Client: The target is a thioredoxin family protein from Thermoleophilia.

Target sequence: MSAAPITARRRQLHTSTSVANGRRCRCRRTGQMTEMRIELLYFEGCPGYERVLPALRAAVRAAGVDDDVELRAVETVADAEECRFLGSPTIRIDGQDVEPGAAARSDFGLKCRLYRDAEGATSQPSEKLIRDALARAAGRR

Starting antibody Fv, each chain numbered sequentially: VH: EVKLQESGGGLVQPGGSLKLSCATSGFTISSYIMYWVRQTPEKRLEWVAYILKSRGPTYYPDTVKGRFTISRDNAKNTLYLQMSRLKSEDTAMYYCARVDYDEFIDYWGQGTTVTVSS VL: DIVLTQSPSSLSASLGDTITITCHASQNILDLLSWYQQKPGNIPKLLIYKASNLYTGVPSRFSGSGSGTGFTLTISSLQPEDIATYYCQQFFSLPYTFGGGTKLEIK

Predicted complex (target, then binder):
Amino acid sequence: MSAAPITARRRQLHTSTSVANGRRCRCRRTGQMTEMRIELLYFEGCPGYERVLPALRAAVRAAGVDDDVELRAVETVADAEECRFLGSPTIRIDGQDVEPGAAARSDFGLKCRLYRDAEGATSQPSEKLIRDALARAAGRR
Amino acid sequence: EVKLQESGGGLVQPGGSLKLSCATSGFTISSYIMYWVRQTPEKRLEWVAYILKSRGPTYYPDTVKGRFTISRDNAKNTLYLQMSRLKSEDTAMYYCARVDYDEFIDYWGQGTTVTVSS
Amino acid sequence: DIVLTQSPSSLSASLGDTITITCHASQNILDLLSWYQQKPGNIPKLLIYKASNLYTGVPSRFSGSGSGTGFTLTISSLQPEDIATYYCQQFFSLPYTFGGGTKLEIK
Repeated sequence: MSAAPITARRRQLHTSTSVANGRRCRCRRTGQMTEMRIELLYFEGCPGYERVLPALRAAVRAAGVDDDVELRAVETVADAEECRFLGSPTIRIDGQDVEPGAAARSDFGLKCRLYRDAEGATSQPSEKLIRDALARAAGRR
Repeated sequence: EVKLQESGGGLVQPGGSLKLSCATSGFTISSYIMYWVRQTPEKRLEWVAYILKSRGPTYYPDTVKGRFTISRDNAKNTLYLQMSRLKSEDTAMYYCARVDYDEFIDYWGQGTTVTVSS
Repeated sequence: DIVLTQSPSSLSASLGDTITITCHASQNILDLLSWYQQKPGNIPKLLIYKASNLYTGVPSRFSGSGSGTGFTLTISSLQPEDIATYYCQQFFSLPYTFGGGTKLEIK
């Protein structure tokens, strides 16, 4: 089947809207300087993001940030490439990945994400990665 | 009790079409990632279709893309595989399968045989 | 696509032996690998998930290890009911590929 760009299979038609135009994954900053934009991008095939979400919310609260976490599904290879999605989960703060050096990577896809640290590869971002990214975003304000 | 039962297999000529069904019970089909996996006569396992949760997108390997379509009917708790332009290499036992949250197939159906032969 | 290469493709062993089967991934897949057993005439069933976790009801003589690119399934104290073909599968990246299988026979 040459897939129609419209993947009619969405979780809820009346409430989830971005799928129709293939731009579910927006990867640019807003013009709003006073709000911190916190995004958790995920692929349902790698569901570990559900365990990350509470930790991310806790870190956001601990950083004194009132803004909520925006969940964004990545559902197609085209969306993954357009959004520069390095795998699930991906966390962005004001459009910037929490992992230093991520901007140079190009291993985009519908996949789980490799996070590397001194102790090896893992599928989860560390609390330190998240805290440091929140601090950098706060310093730019 | 989780159960999966395939049906709709049979003998077809090259170029023919079949629609497989997988009747499920004991769970809500839209809450799970669902697969069609085939086992060739050489006993190799090959993924042929994949559907994400709820209204999830569908995915296919290049060997069947454009010829096979996975779908589901949530009201009937049934998964489907529409196969068209069948080739001899599509001869296999076809399983439907449920993927657990922790990323493994936890339940397989009993399988239905598709034979593509002149 | 991620290629999973199983070794050996077949083996023959004696009751009571300990045997190992390997699965090599063409790229890092973390621990996102499962092992399935398919006895003759039966459907596949899950043995091990996330490289090393024993699925409910699987005897403790089965164990799994590995991460990254190299994975091992070990069966100790081989029993007659262990006659089967064993498959690995990765869940790291679509498409979720299978290994070619390892056929185990008891001599």

Consultant: Every structure and outcome here is a computed prediction, untested by experiment.

Client: For the first round, does light F92G+S93G favour or disfavour binding?

Consultant: It is predicted to disfavour binding strongly. In the starting design, light Phe92 lies against the target's Lys111, Cys112 and Leu114 and shares a backbone hydrogen bond with Cys112, while light Ser93 touches Lys111. With two glycines, no reliable pose emerges, plausibly because they remove packing and loosen the loop.

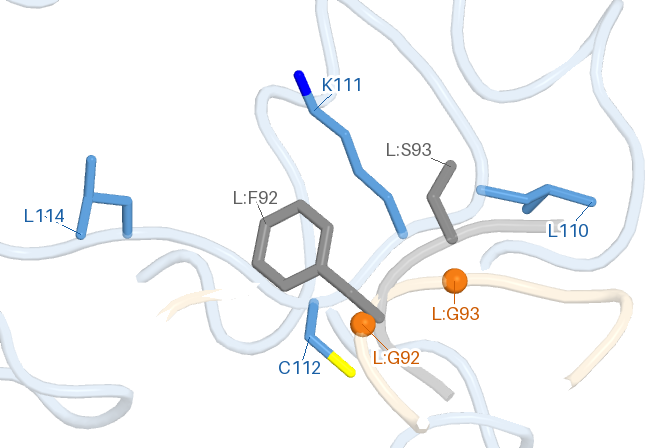
Light F92G+S93G near target Leu110, Lys111, Cys112 and Leu114, with old side chains gray, new ones orange and target residues blue. These views use one predicted model apiece and draw its polar contacts as dashes; the text counts only contacts that most of the models share.

Client: Would ordering light N28F+F91M give me a better binder?

Consultant: No, a much worse one is predicted. Light Asn28 rests on target Leu114, and light Phe91 grazes target Cys46 and Cys112. The edited antibody has no dependable placement, so I cannot tell which edit does the harm.

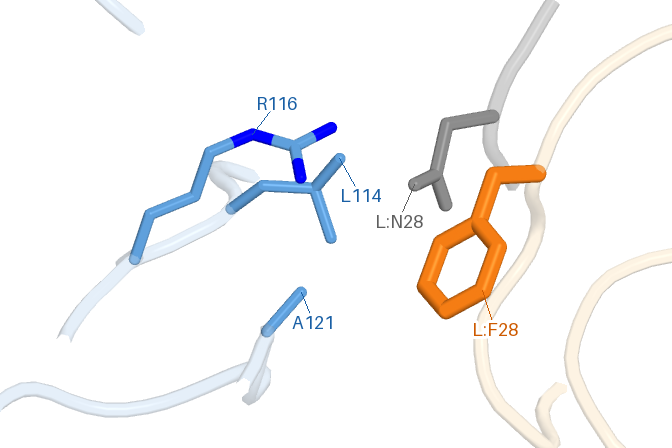
Light N28F near target Leu114, Arg116 and Ala121.

Client: Quick question: does heavy I51L+T58F make it bind better?

Consultant: No, it is predicted to bind worse. Neither original residue has a steady target contact, nor does heavy Leu51. Heavy Phe58 reaches target Glu75 and Thr76, but the pose shifts, so the added contact may come at the expense of overall fit.

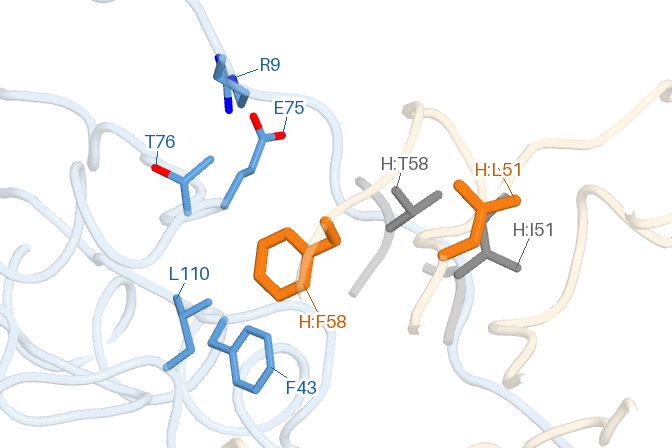
Heavy I51L+T58F with target Arg9, Phe43, Glu75, Thr76 and Leu110.

Client: What does heavy I51V+G56D do to binding?

Consultant: It sharply weakens predicted binding and leaves no trustworthy pose. Neither position touches the target steadily beforehand, so lost contacts don't explain it. Heavy Gly56 may allow a turn in CDR-H2 that other residues adopt less easily.

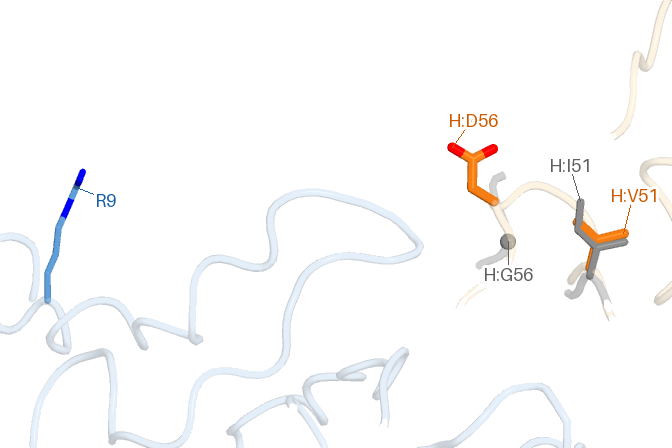
Heavy I51V+G56D with target Arg9.

Client: Does heavy G56L with light L30Y favour or disfavour binding?

Consultant: It heavily disfavours modelled binding, again without a credible pose. Light Leu30 nestles among target Leu114, Ala121, Thr122 and Ser123, where tyrosine may fit poorly. Replacing heavy Gly56 could equally be responsible. The template, our best design so far, remains the starting one.

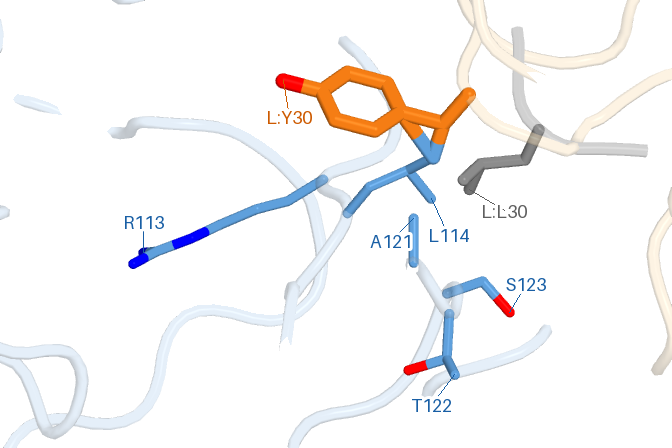
Light L30Y near target Arg113, Leu114, Ala121, Thr122 and Ser123.

Client: Would heavy E103Q with light Y96R give me a better binder?

Consultant: Yes, a far better one is predicted, and it becomes the template. Heavy Glu103 rested on target Pro47; glutamine lies along Gly45, Cys46 and Pro47 and hydrogen-bonds to Glu44's backbone. Light Tyr96 only brushed target Phe43 and Gly45, whereas arginine hydrogen-bonds to Gly45's backbone. The pose shifts, with light Phe91 meeting target Pro47 as heavy Tyr101 leaves it.

Both new side chains can donate hydrogen bonds to backbone carbonyls, and the pair removes negative charge near target Glu44. Either effect may help, but the credit cannot be divided.

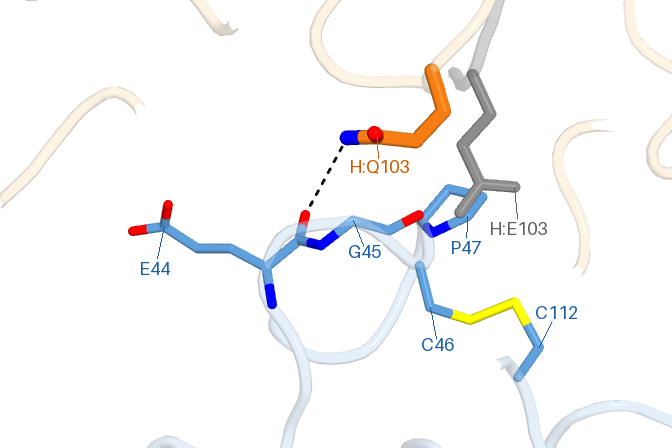
Heavy E103Q with target Glu44, Gly45, Cys46, Pro47 and Cys112.

Client: Does heavy Y101D with light S93Q improve binding?

Consultant: Yes, predicted binding goes up, and both edits join the template. Heavy Tyr101 touched and hydrogen-bonded to target Glu50, while aspartate merely skims Pro47. Light Gln93 contacts target Lys111 as serine did, and heavy Arg55 loses a salt bridge to target Glu75. These contacts don't account for the gain.

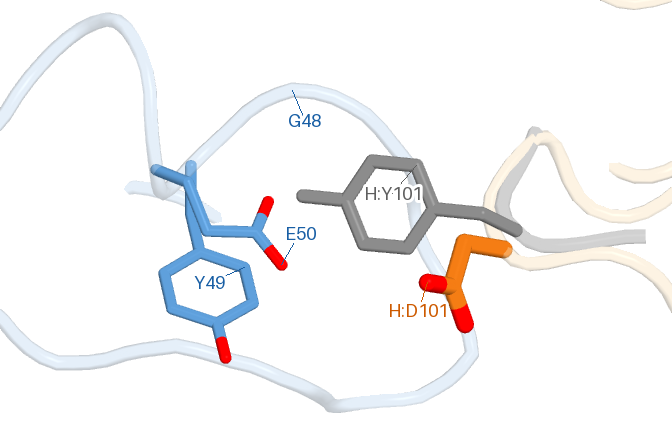
Heavy Y101D near target Gly48, Tyr49 and Glu50.

Client: What does light N28V+L94Y do?

Consultant: It weakens predicted binding. Light Val28 still touches target Leu114. Light Tyr94 keeps leucine's contact with target Phe43 and its backbone bond to Leu110, but no longer packs against Leu110. Light Phe92 also leaves target Lys111, and heavy Leu52 leaves Glu75, although heavy Arg55 regains its salt bridge. Leucine may fit the hydrophobic Phe43 and Leu110 patch better than a rigid ring.

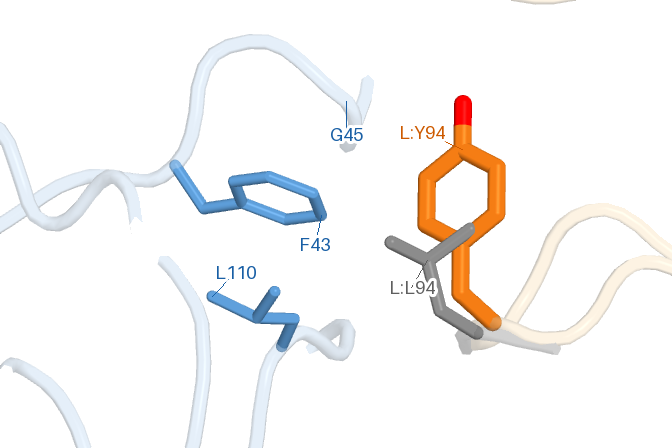
Light L94Y with target Phe43, Gly45 and Leu110.

Client: Does light L30F+R96H favour or disfavour binding?

Consultant: It disfavours predicted binding considerably. Light Phe30 touches the same target residues as leucine, but light His96 has no steady contact, giving up arginine's bond to target Gly45. Heavy Gln103 picks up a bond to Gly45, yet heavy Ile33 and Lys53 lose contacts with target Glu44. Histidine is probably too short to replace arginine, though the ring at light 30 may also cost something.

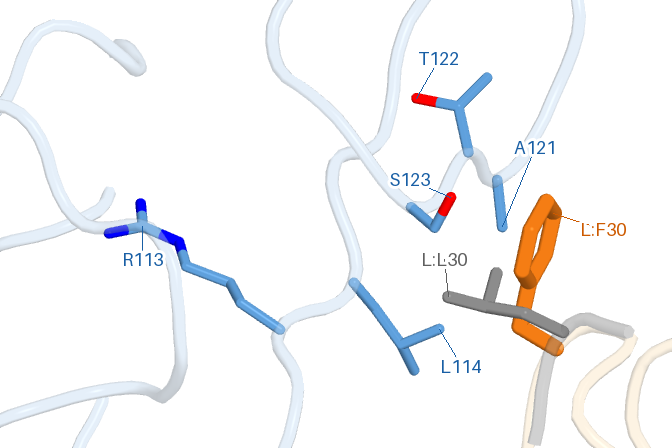
Light L30F with target Arg113, Leu114, Ala121, Thr122 and Ser123.

Client: Would ordering light L32I+F92T get me a better binder?

Consultant: No, the prediction is far worse. Light Ile32 touches target Cys112 as leucine did. Light Thr92 retains the backbone bond to Cys112 but loses all the ring's packing against Lys111, Cys112 and Leu114, and heavy-chain contacts around target Glu44 rearrange. The backbone bond alone seems insufficient.

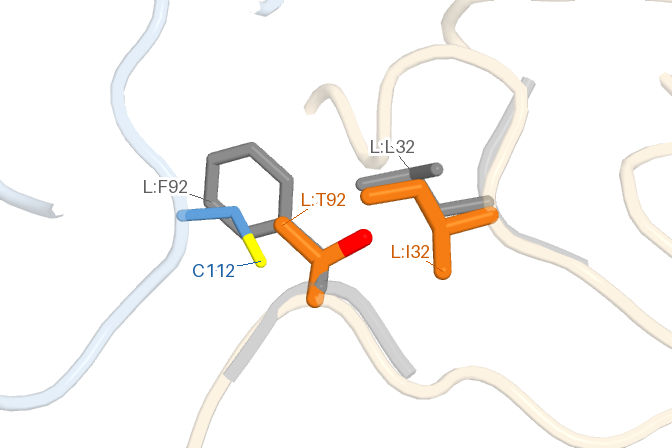
Light L32I+F92T near target Cys112, with the old binder laid onto the new pose.

Client: Does heavy K53V+Q103T bind better?

Consultant: No, it is expected to bind worse. Heavy Val53 keeps lysine's backbone bond to target Glu44 but packs against Arg11 instead. Heavy Thr103 retains only target Pro47, losing glutamine's contacts from Glu44 to Cys46. The pose shifts, bringing heavy Asp100 to target Pro5 and Ile6 and taking light Phe91 off Pro47. That displacement may matter more than any single lost contact.

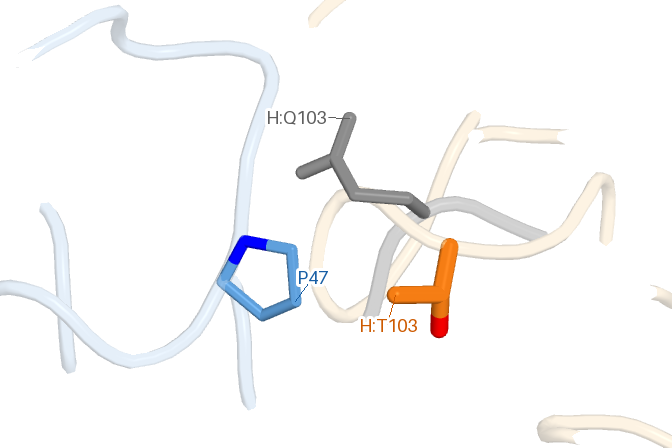
Heavy Q103T near target Pro47, with the old binder overlaid on the new pose.

Client: What does light N28M+F92K do to binding?

Consultant: It lowers predicted binding. Light Met28 preserves the contact with target Leu114. Light Lys92 touches target Cys112 and hydrogen-bonds to its backbone, but loses Lys111 and Leu114. A flexible, charged chain probably covers this surface less well than phenylalanine.

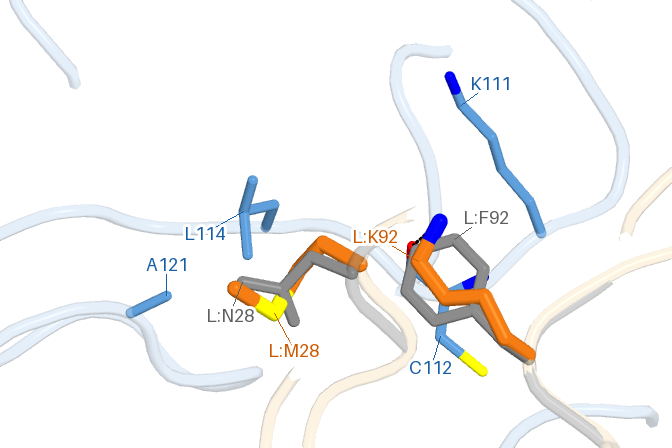
Light N28M+F92K with target Lys111, Cys112, Leu114 and Ala121, the old binder laid onto the new pose.

Client: Does heavy I33L+Y50F favour or disfavour binding?

Consultant: It does neither in the predictions, so the template stays. Heavy Leu33 only grazes target Glu44, where isoleucine packed, and the ring at heavy 50 trades target Phe43 for Gly45. Heavy Tyr59 gains target Phe43, while heavy Lys53 lets go of Glu44. These exchanges appear to balance.

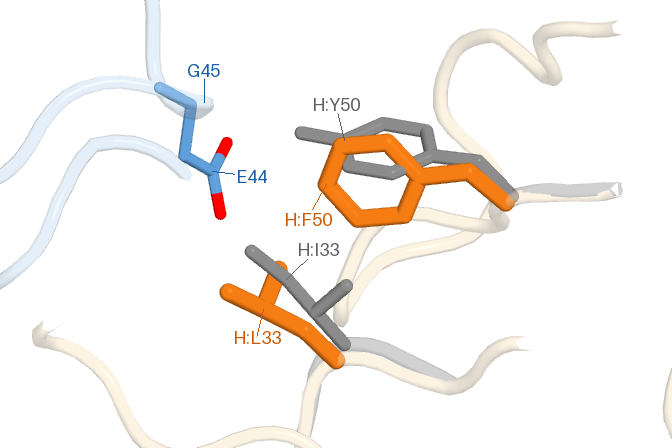
Heavy I33L+Y50F near target Glu44 and Gly45, with the old binder overlaid on the new pose.

Client: Would heavy P57T+Q103G give me a better binder?

Consultant: No, a roughly equivalent one is predicted, and the template is unchanged. Heavy Pro57 touched target Glu75 and Thr76; threonine keeps Glu75 and hydrogen-bonds to it, and heavy Arg55 regains its salt bridge there. Heavy Gly103 gives up glutamine's contacts apart from a faint touch on target Pro47. The gains may offset that loss, or glutamine may matter less than its contacts suggest.

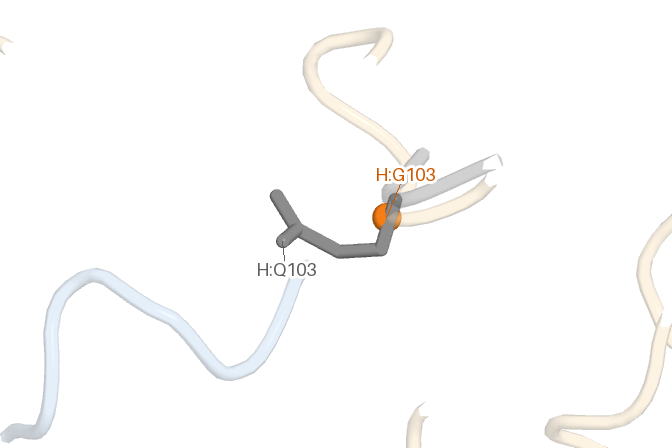
Heavy Q103G, with the old binder laid onto the new pose and no target residue close enough to draw.

Client: Does light L30M+F92P improve binding?

Consultant: No, predicted binding drops steeply. Light Met30 keeps leucine's contacts and adds target Arg113. Light Pro92 holds target Cys112, backbone bond included, but loses Lys111 and Leu114. Light Gln93 also leaves Lys111, and light Leu94 loses its backbone bond to target Leu110, suggesting that proline distorts CDR-L3.

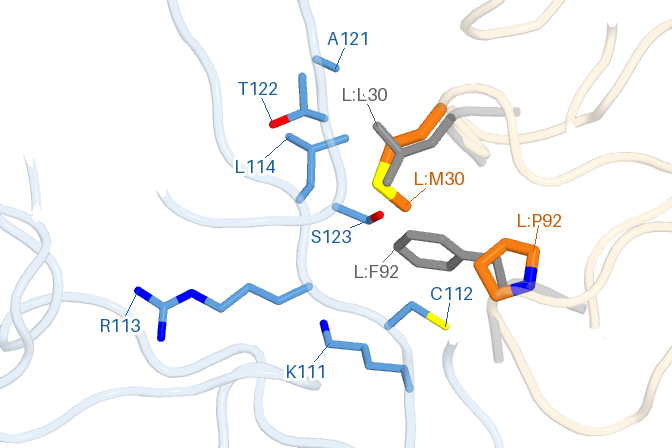
Light L30M+F92P with target Lys111 to Leu114 and Ala121 to Ser123.

Client: What does heavy I33D+D102E do?

Consultant: It strengthens predicted binding and becomes the template. Heavy Asp102 hardly reached target Pro47; the longer glutamate rests on it and forms a salt bridge with Arg51, as aspartate did in the starting pose. Heavy Asp33 loses isoleucine's contact with target Glu44, and heavy Ser54 hydrogen-bonds to Glu44 in place of heavy Lys53. The restored salt bridge is a plausible cause, though neither edit appears alone.

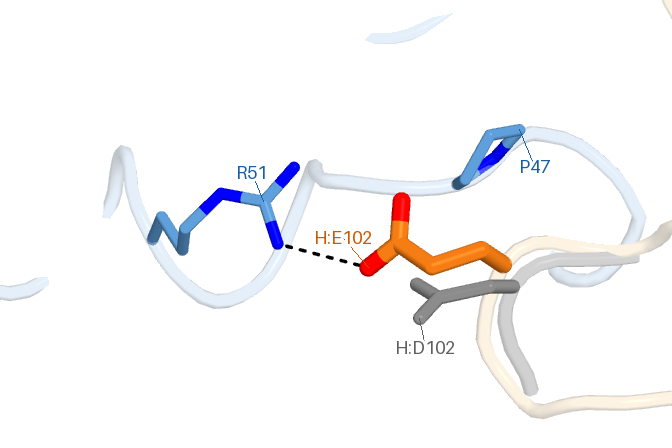
Heavy D102E with target Pro47 and Arg51.

Client: Which design is best overall?

Consultant: The one carrying heavy I33D+Y101D+D102E+E103Q and light S93Q+Y96R. It is predicted to bind far better than the start, with a confidently modelled interface.

Final sequence: VH: EVKLQESGGGLVQPGGSLKLSCATSGFTISSYDMYWVRQTPEKRLEWVAYILKSRGPTYYPDTVKGRFTISRDNAKNTLYLQMSRLKSEDTAMYYCARVDDEQFIDYWGQGTTVTVSS VL: DIVLTQSPSSLSASLGDTITITCHASQNILDLLSWYQQKPGNIPKLLIYKASNLYTGVPSRFSGSGSGTGFTLTISSLQPEDIATYYCQQFFQLPRTFGGGTKLEIK

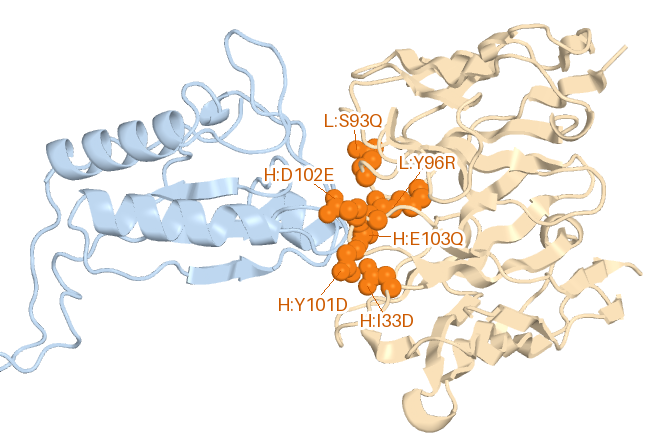
The whole final complex, with the target pale blue, the binder pale orange and side chains that differ from the start as orange spheres.

Client: What does this target want from a binder?

Consultant: Edits came in pairs, so single-position preferences are inferences. Along the target's Leu110 to Leu114 loop, the predictions favour hydrophobic packing backed by backbone hydrogen bonds: light Phe92 across Lys111, Cys112 and Leu114, and light Leu94 against Phe43 and Leu110. Light Leu30 covers Leu114 and Ala121 to Ser123, while heavy Tyr59 spans Phe43, Glu75 and Leu110.

Around target Gly45 and Pro47, they favour a long hydrogen-bond donor, light Arg96, and an acid that reaches Arg51, heavy Glu102. Neutral glutamine suits heavy 103, although its Glu44 bond is absent from the final design and glycine is tolerated alongside heavy P57T.

They argue against replacing light Phe92 with small, charged or proline residues, putting rings at light 30 or 94, or shortening light Arg96. Every pair that alters light Asn28, heavy Ile51 or heavy Gly56 also fares worse, so those are best left alone.